# Minibinder against an actinomycete ATPase: interface notes

The target is an ATPase from Actinomycetota, and the sequence used here may be only one domain of it. The binder is a 64-residue helical minibinder. Structures and binding effects alike are computed on this page; none has been measured.

Target sequence: MSTQETQDLTVRKSVVVDCSPEHAFDVFTERLETWWPFESHSPGDGLPVSATFEPRVGGRVYQTMAGGEEHEWATVLVWEPPARFVIDWHVNPTSPSTEVEVRFLPDGEGTRVELEHRGWERYGDEGADRHASYNSGWDIVLKPFIAAASR

Starting binder, the first reference: MSEEERERERERFIRINSDRLRIYYEALGDREKAKKAIELFYELVEKDPEDPLEAFKLVIKLLR

Modelled complex:
Amino acid sequence: MSTQETQDLTVRKSVVVDCSPEHAFDVFTERLETWWPFESHSPGDGLPVSATFEPRVGGRVYQTMAGGEEHEWATVLVWEPPARFVIDWHVNPTSPSTEVEVRFLPDGEGTRVELEHRGWERYGDEGADRHASYNSGWDIVLKPFIAAASR
Amino acid sequence: MSEEERERERERFIRINSDRLRIYYEALGDREKAKKAIELFYELVEKDPEDPLEAFKLVIKLLR
């Protein structure tokens, strides 16, 4: 355990948004469909019509297509509004799942949102590539989140 | 579902897609395109109200 800090396959992001932790939490979860960049970051064919983040442990996070088809992204492992949530991320159900933790910390008049996406070592030899891909992907995803949260 | 309820759901869906356009262009740092995108979106929806998602896609294509 203690020797792993030098070879870390965890994506870590930290952004500051100009709103309360309660609002940032709601934007990240309840208002997911308004800011998630479906055009570049969604499974399946076509553009989803919505995304849903169910607000409870055991809830689902999923997108809905025009024909009603759902694509599940994750299930909720921890639900502690407004401070944090943890989801089991499994967009591709034939691959190992990973975990996304998002924490919402007061930072003056705003909020520091800290994200960790961990578990890429479960992918074996592909873990480094998957980590790198998601590391870049979260930078893209968090830009519209900041825009949505920072009214 | 009543006609009134159906219209309210349609208006909510249109508002959500307007928010998506605003956020999309603001995330790119272009507030002027965000304004233009919203205006164009509502114009397209008013002229052909059947598919606001298609209107959303068209706005993105036209305002690249």

## The target's site

The site brings together several short stretches of the target. A helix contributes Glu33, Thr34 and Trp35, and the loop after it runs from Trp36 to Glu39. Leu47 and Pro48 lie in another loop, which leads into a strand with Val49 and Ser50. A late helix adds Lys143, Pro144, Ala147 and Ala148, with Arg151 just beyond it. The surface is therefore mixed: acidic at Glu33 and Glu39, basic at Lys143 and Arg151, and largely nonpolar in between.

The binder meets it with helix 1 and helix 3. Helix 1 runs along Val49, Glu33, Thr34 and the late helix, while helix 3 covers Leu47 and Glu39. Each mutant below is compared with the reference, meaning the best design at that point.

## Helix 1 beside Glu33

The first mutant carries I16V. Ile16 is on the binder's helix 1, where its side chain rests against the target's Glu33. Valine is also nonpolar and branched, but one carbon smaller. The edit is disfavored by the calculation, and the reference stays as it is. Val16 has no reliably modelled position, so its contacts cannot be read. A likely reason is that the shorter side chain fills less of the space beside Glu33.

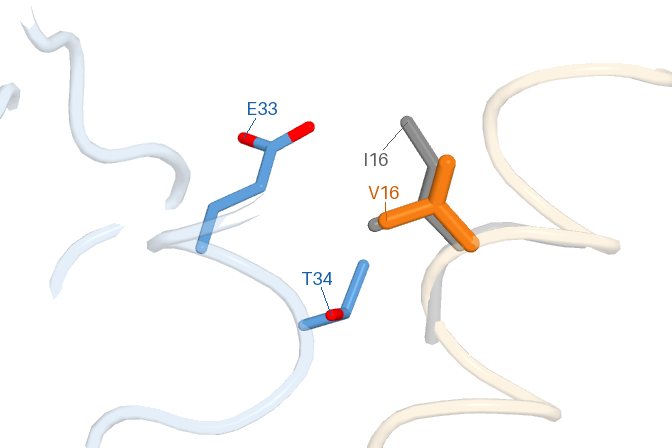
Close-up of I16V near the target's Glu33 and Thr34, with the old side chain in gray, the new one in orange and the target's residues in blue. Throughout, dashed lines are the polar contacts of just the one model drawn; only those that persist from model to model count as bonds in the text.

## Arg20 and the helix 3 contacts

The next mutant is R20W/K57F. Arg20, on helix 1, lies against the target's Glu33, Thr34 and Phe38. Lys57, on helix 3, lies against the target's Leu47. Both edits replace a positive side chain with an aromatic one. Together they are predicted to impair binding, and the reference is kept. Neither new side chain is placed with confidence. The loss of positive charge near Glu33 may contribute, but the pair does not show which edit matters more.

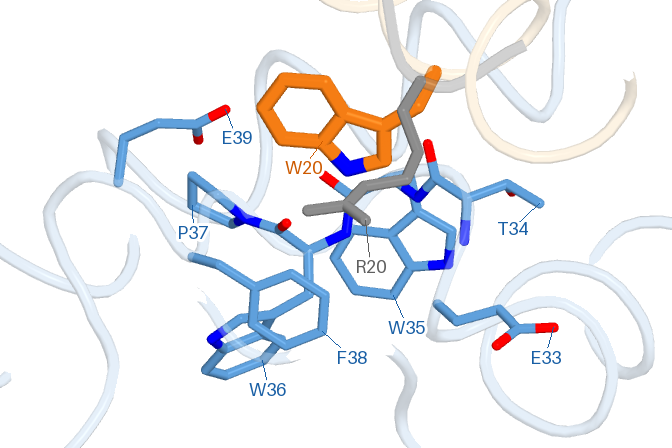
Close-up of R20W, laid onto the earlier design's pose, with the target's Glu33, Thr34, Trp35, Trp36, Pro37, Phe38 and Glu39.

R12N/F56K changes both helices again. Arg12 forms a salt bridge with the target's Glu33 from helix 1, and Phe56 on helix 3 packs against the target's Glu39 and Leu47. Asparagine is neutral; lysine swaps an aromatic ring for a flexible charged chain. The modelled interface deteriorates, so this mutant is not carried forward. The model does not settle on a position for either replacement. Asparagine cannot form Arg12's salt bridge, which is a plausible part of the cost, though the two edits are not separated here.

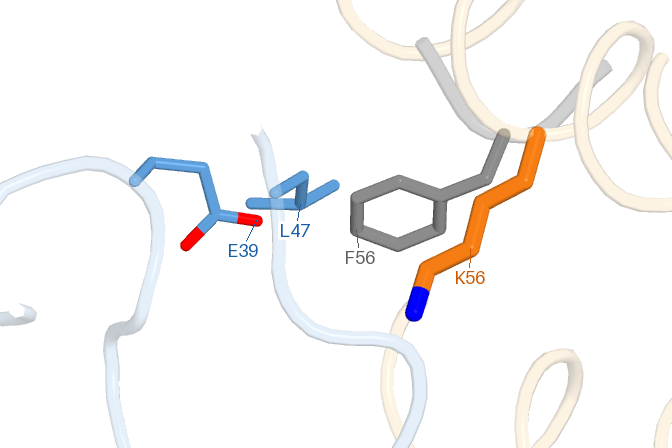
Close-up of F56K, laid onto the earlier design's pose, with the target's Glu39 and Leu47.

## Positions 23 and 27 at the late helix

I23N/A27G works further along helix 1. Ile23 packs against the target's Thr34, Trp35, Pro144 and Ala148, and Ala27 packs against Pro144. One edit puts a polar side chain among largely nonpolar neighbors; the other removes a side chain altogether. The pair is strongly favored by the calculation and becomes the new reference.

Asn23 still packs on Trp35, Pro144 and Ala148, and now hydrogen-bonds to the backbone of Thr34 and to Arg151. Gly27 makes only slight contact with Lys143, Pro144 and Ala147. Elsewhere, the binder's Glu26 gains a salt bridge with Arg151. The likely benefit is that asparagine adds polar contacts while keeping most of the packing, but glycine's share is unresolved.

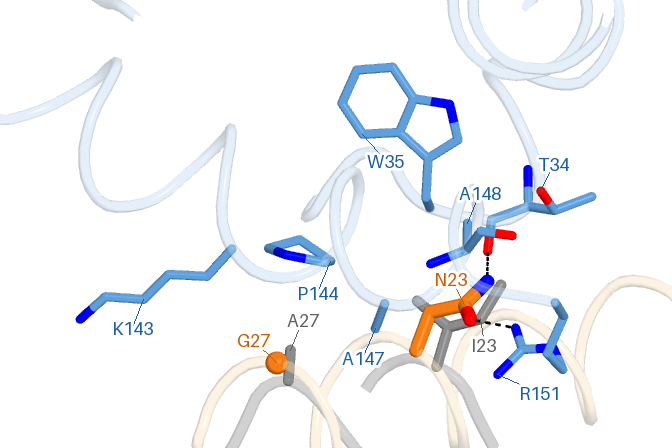
Close-up of I23N/A27G with the target's Thr34, Trp35, Lys143, Pro144, Ala147, Ala148 and Arg151.

The following mutant, R20F/E26A, removes two charges from helix 1. In the new reference, Arg20 packs on the target's Glu33, Thr34 and Phe38 and forms a salt bridge with Glu39. Glu26 is paired with the target's Arg151. The double edit is predicted to be strongly deleterious, and the reference stands. Phe20 and Ala26 both lack a dependable modelled position. Neither can replace the salt bridge its predecessor made, which probably explains some of the loss.

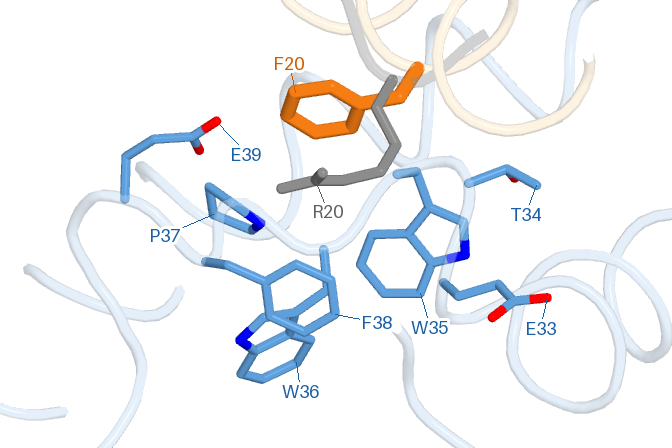
Close-up of R20F, laid onto the earlier design's pose, with the target's Glu33, Thr34, Trp35, Trp36, Pro37, Phe38 and Glu39.

G27D is a single edit. Gly27 sits lightly against the target's Lys143, Pro144 and Ala147, and aspartate brings both bulk and a negative charge to a spot with a lysine nearby. Does the charge help, or does the bulk hurt? The calculation disfavors the edit by a wide margin, leaving the reference unchanged. Asp27 is not confidently placed, so no salt bridge with Lys143 can be claimed. The added size and charge beside Pro144 and Ala147 are the probable difficulty.

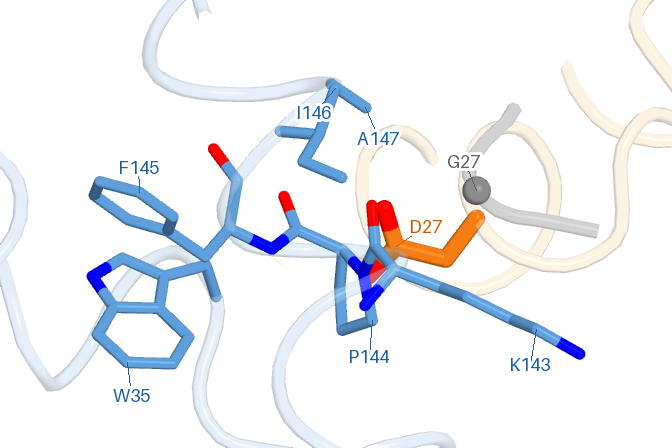
Close-up of G27D, laid onto the earlier design's pose, with the target's Trp35, Lys143, Pro144, Phe145, Ile146 and Ala147.

## The Thr34 and Glu39 edges

D19E/I60T touches both helices. Asp19, on helix 1, just reaches the target's Thr34. Ile60, on helix 3, packs against the target's Glu39. The first edit lengthens an acidic side chain by one carbon; the second makes a nonpolar one smaller and more polar. This mutant is predicted to improve binding and is the reference from here on. Glu19 now packs on Thr34, while Thr60 keeps no steady contact with the target. The longer reach of glutamate offers a reasonable explanation, but the effect of I60T is not known separately.

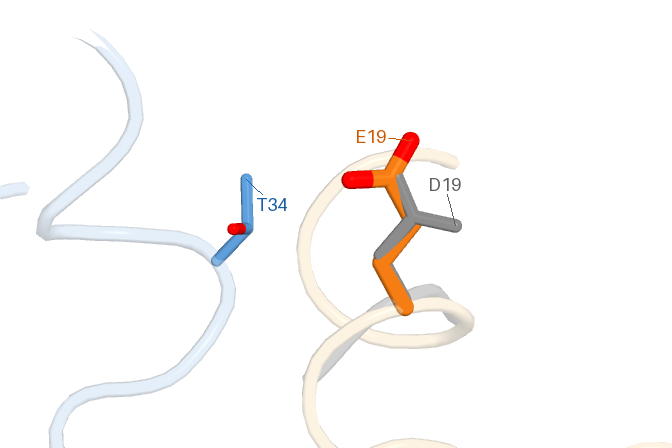
Close-up of D19E with the target's Thr34.

E19Q/N23K returns to helix 1. Glu19 packs on the target's Thr34. Asn23 hydrogen-bonds to the backbone of Thr34 and Ala148 and to Arg151, and packs on Trp35, Pro144 and Ala148. Glutamine is about the size of glutamate but neutral, whereas lysine is longer than asparagine and positive. The modelled interface deteriorates sharply, and the mutant is set aside. Both new side chains are left without a trustworthy position. Lysine's positive charge is a poor match for nearby Arg151, a likely contributor in a result that belongs to the pair.

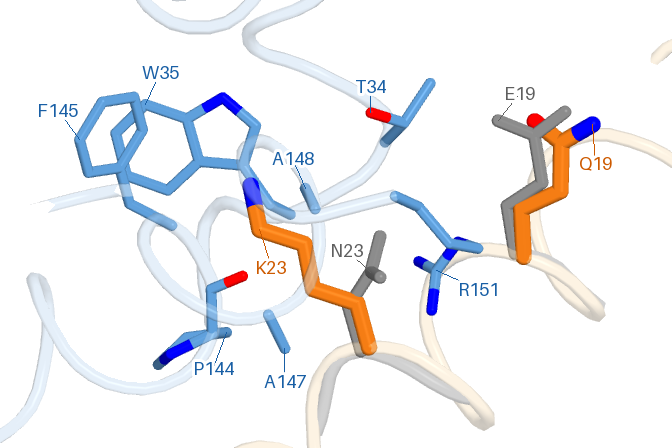
Close-up of E19Q/N23K, laid onto the earlier design's pose, with the target's Thr34, Trp35, Pro144, Phe145, Ala147, Ala148 and Arg151.

## Helix 3 over Leu47

F56K now appears by itself. Phe56 packs on the target's Glu39 and Leu47, and lysine could offer Glu39 an opposite charge at the expense of the aromatic ring. The edit is predicted to be strongly deleterious, so Phe56 stays in the reference. Lys56 does form a salt bridge with Glu39, but its packing on Leu47 is gone. On helix 1, Arg20 gains a hydrogen bond to the backbone of Glu33, while Asn23 loses the one to the backbone of Ala148. The new charge pair apparently does not make up for the lost nonpolar contact.

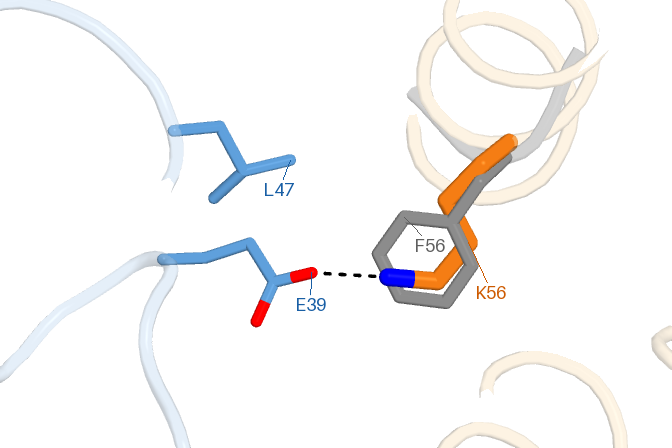
Close-up of F56K with the target's Glu39 and Leu47.

## Around Arg151 and back to Leu47

R22V/N23A edits neighboring positions on helix 1. Arg22 packs on the target's Arg151 despite their like charges. Asn23 makes its hydrogen bonds to Arg151 and to the backbone of Thr34 and Ala148, along with its packing on Trp35, Pro144 and Ala148. Valine would remove the like charge, and alanine would remove the polar group. The outcome is strongly unfavorable by the calculation, and the reference does not change. Neither replacement is modelled with confidence. Alanine cannot make asparagine's side-chain hydrogen bonds, which may account for part of the drop; the effect of R22V alone remains open.

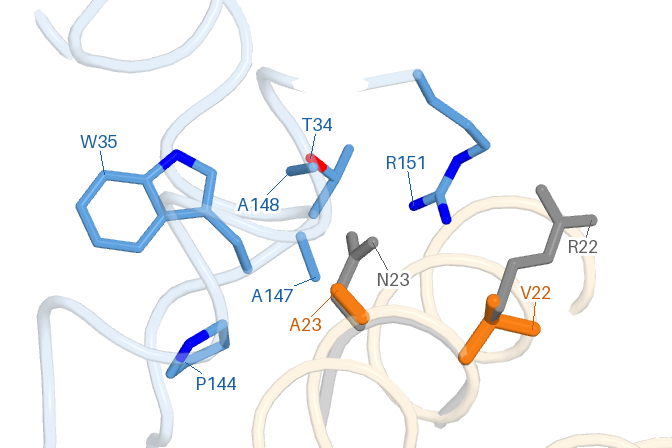
Close-up of R22V/N23A, laid onto the earlier design's pose, with the target's Thr34, Trp35, Pro144, Ala147, Ala148 and Arg151.

L53F enlarges a nonpolar side chain on helix 3. Leu53 packs on the target's Leu47, and phenylalanine has more surface to offer. The edit is predicted to impair binding severely, and leucine is retained. Phe53 keeps Leu47 and adds packing on Val49. Across the interface, however, Arg20 loses its hydrogen bond to the backbone of Trp36, and Asn23 no longer packs on Pro144. The larger ring may be accommodated only at the expense of these helix 1 contacts.

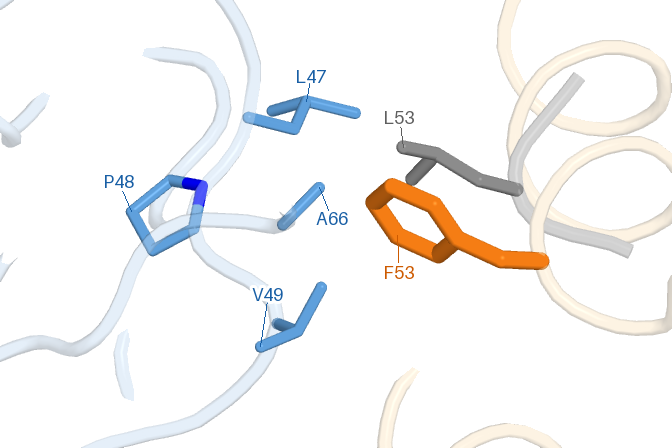
Close-up of L53F with the target's Leu47, Pro48, Val49 and Ala66.

## Charge along helix 1

E19A/R20K makes one large cut and one milder exchange. Glu19 packs on the target's Thr34. Arg20 packs on Glu33, Thr34 and Phe38, hydrogen-bonds to the backbone of Trp36 and forms a salt bridge with Glu39. Lysine keeps the positive charge of arginine; alanine keeps little of glutamate. The calculation strongly disfavors the combination, which goes no further. Neither side chain has a clear modelled placement. Alanine is too short to replace glutamate's reach, and lysine has fewer hydrogen-bonding groups than arginine, so either edit could be costly.

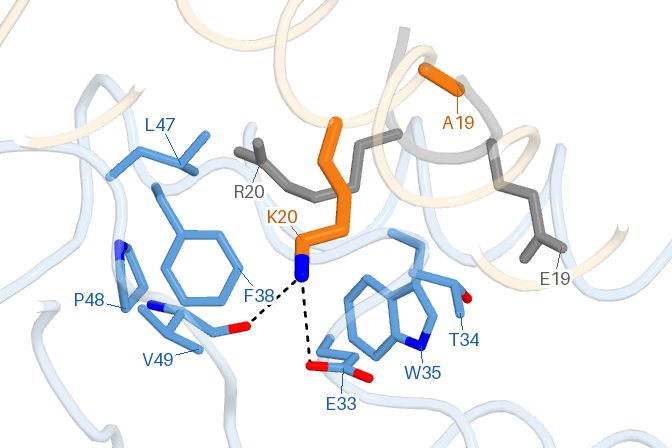
Close-up of E19A/R20K with the target's Glu33, Thr34, Trp35, Phe38, Leu47, Pro48 and Val49.

N23I tests position 23 alone, with Gly27 still in place. The asparagine has the polar and packing contacts already described, while isoleucine offers only nonpolar surface to Thr34, Trp35, Pro144, Ala148 and Arg151. The edit is predicted to be strongly deleterious, and Asn23 remains. Ile23 is not placed reliably. Since nothing else differs, the result ties a large predicted benefit to asparagine over isoleucine in this setting, probably through its polar contacts.

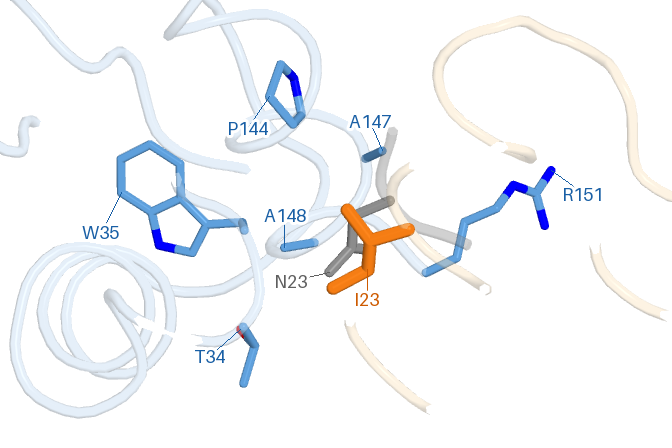
Close-up of N23I with the target's Thr34, Trp35, Pro144, Ala147, Ala148 and Arg151.

Y24P/E26L changes the next stretch of helix 1. Tyr24 only grazes the target's Pro144, whereas Glu26 holds a salt bridge with Arg151. Proline restricts the backbone, and leucine trades charge for nonpolar surface. Binding is predicted to be greatly impaired, and the reference is retained.

The binder shifts on the target. Pro24 packs on Ala147, and Leu26 on Trp35, Pro37 and Pro144, but Glu26's salt bridge is lost. Arg20 also loses its packing on Glu33 and its salt bridge with Glu39. Proline fits poorly within a helix, so it may drive the shift, although the leucine edit could also take part.

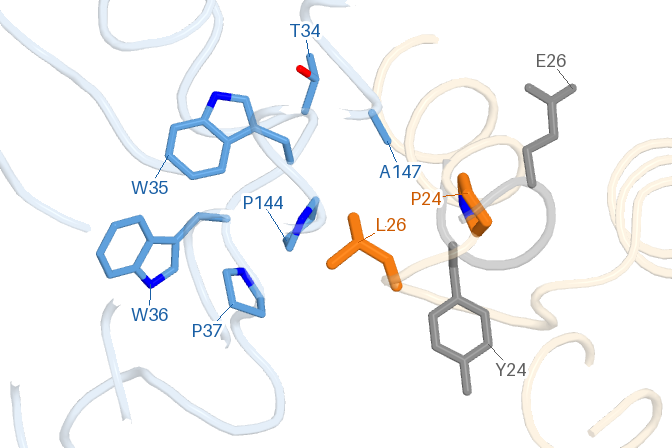
Close-up of Y24P/E26L, with the old binder laid onto the new pose, and the target's Thr34, Trp35, Trp36, Pro37, Pro144 and Ala147.

R20E/G27K reverses one charge and introduces another. Arg20 has its contacts with the target's Glu33, Thr34, Trp36, Phe38 and Glu39; Gly27 lies lightly against Lys143, Pro144 and Ala147. The modelled interface becomes much worse, and neither edit is adopted. Both side chains lack a confident position. Glutamate would bring negative charge near Glu33 and Glu39, and lysine would bring positive charge near Lys143, so repulsion is a likely factor at either place.

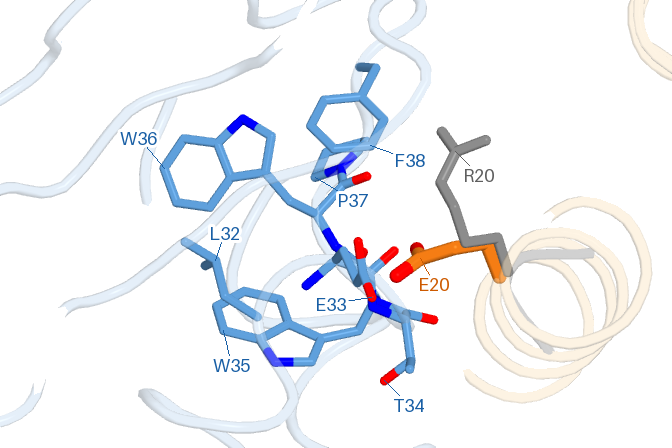
Close-up of R20E, laid onto the earlier design's pose, with the target's Leu32, Glu33, Thr34, Trp35, Trp36, Pro37 and Phe38.

## Position 13 against Val49

F13L exchanges an aromatic side chain for a smaller nonpolar one near the start of helix 1. Phe13 packs on the target's Val49. The edit is predicted to be beneficial, and Leu13 enters the reference. It still packs on Val49, while the neighboring Arg12 gains a hydrogen bond to the strand backbone at that residue. Asn23 loses its hydrogen bond to the backbone of Ala148. Leucine's smaller size may suit this contact better, although the model does not show how much each change contributes.

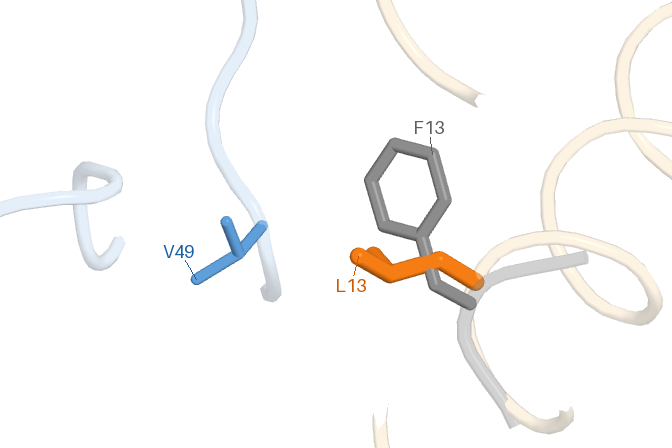
Close-up of F13L with the target's Val49.

L13I/Y24I places isoleucine at two positions on helix 1. Leu13 packs on the target's Val49, and Tyr24 has its slight contact with Pro144. The pair is predicted to be essentially neutral, so the reference is left as it is. Ile13 still packs on Val49, and Ile24 touches Glu39 and Pro144 only lightly. Similar nonpolar contact at position 13 and little contact at position 24 are consistent with the small net effect, though opposing effects could also cancel.

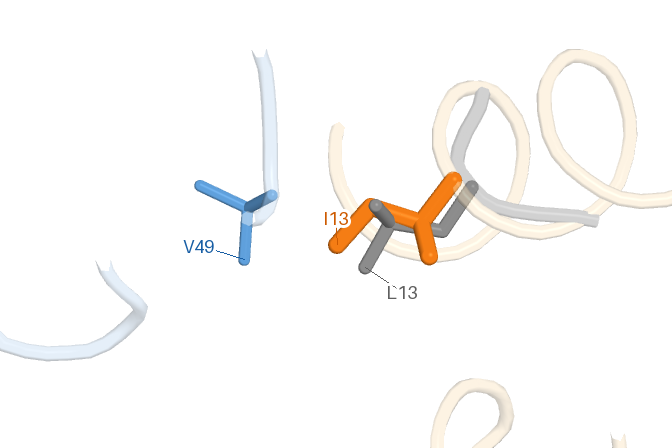
Close-up of L13I with the target's Val49.

## The resulting interface

The best design overall is the reference containing F13L, D19E, I23N, A27G and I60T. Its predicted binding is far better than that of the starting design, and its interface is modelled with confidence.

Final binder: MSEEERERERERLIRINSERLRNYYEGLGDREKAKKAIELFYELVEKDPEDPLEAFKLVTKLLR

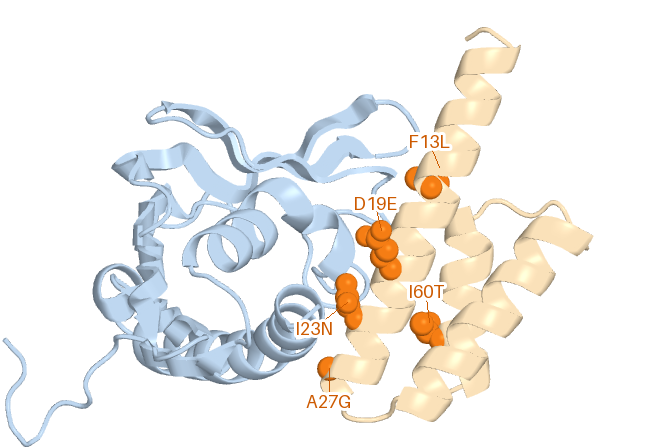
The whole final complex, with the target in pale blue, the binder in pale orange and the side chains that differ from the start as orange spheres.

## What this target wants from a binder

The predictions favor a helix 1 that matches the target's alternating charged and nonpolar surface. Position 23 is the clearest case: asparagine combines packing with hydrogen bonds, and isoleucine alone is much worse. Lysine and alanine also fail there, but alongside other edits. Position 27 favors glycine over aspartate; lysine appears only in an unfavorable pair, and glycine's advantage over alanine is not isolated.

Arginine is the best-supported choice at position 20, near Glu33 and Glu39. Tryptophan, phenylalanine, lysine and glutamate all occur in unfavorable mutants, though never alone. Arg12 and Glu26 offer charges that match Glu33 and Arg151, but their separate value is untested. Glu19 is likewise supported only through combinations.

For nonpolar contacts, the predictions favor isoleucine over valine at position 16 and leucine over phenylalanine at position 13. On helix 3, they favor Leu53 and Phe56 over Leu47: a larger ring at 53 or a lysine at 56 is strongly disfavored even when it gains a contact. The main things to avoid are bulk or charge at position 27, loss of asparagine at 23, and trading the Leu47 packing for a lone salt bridge.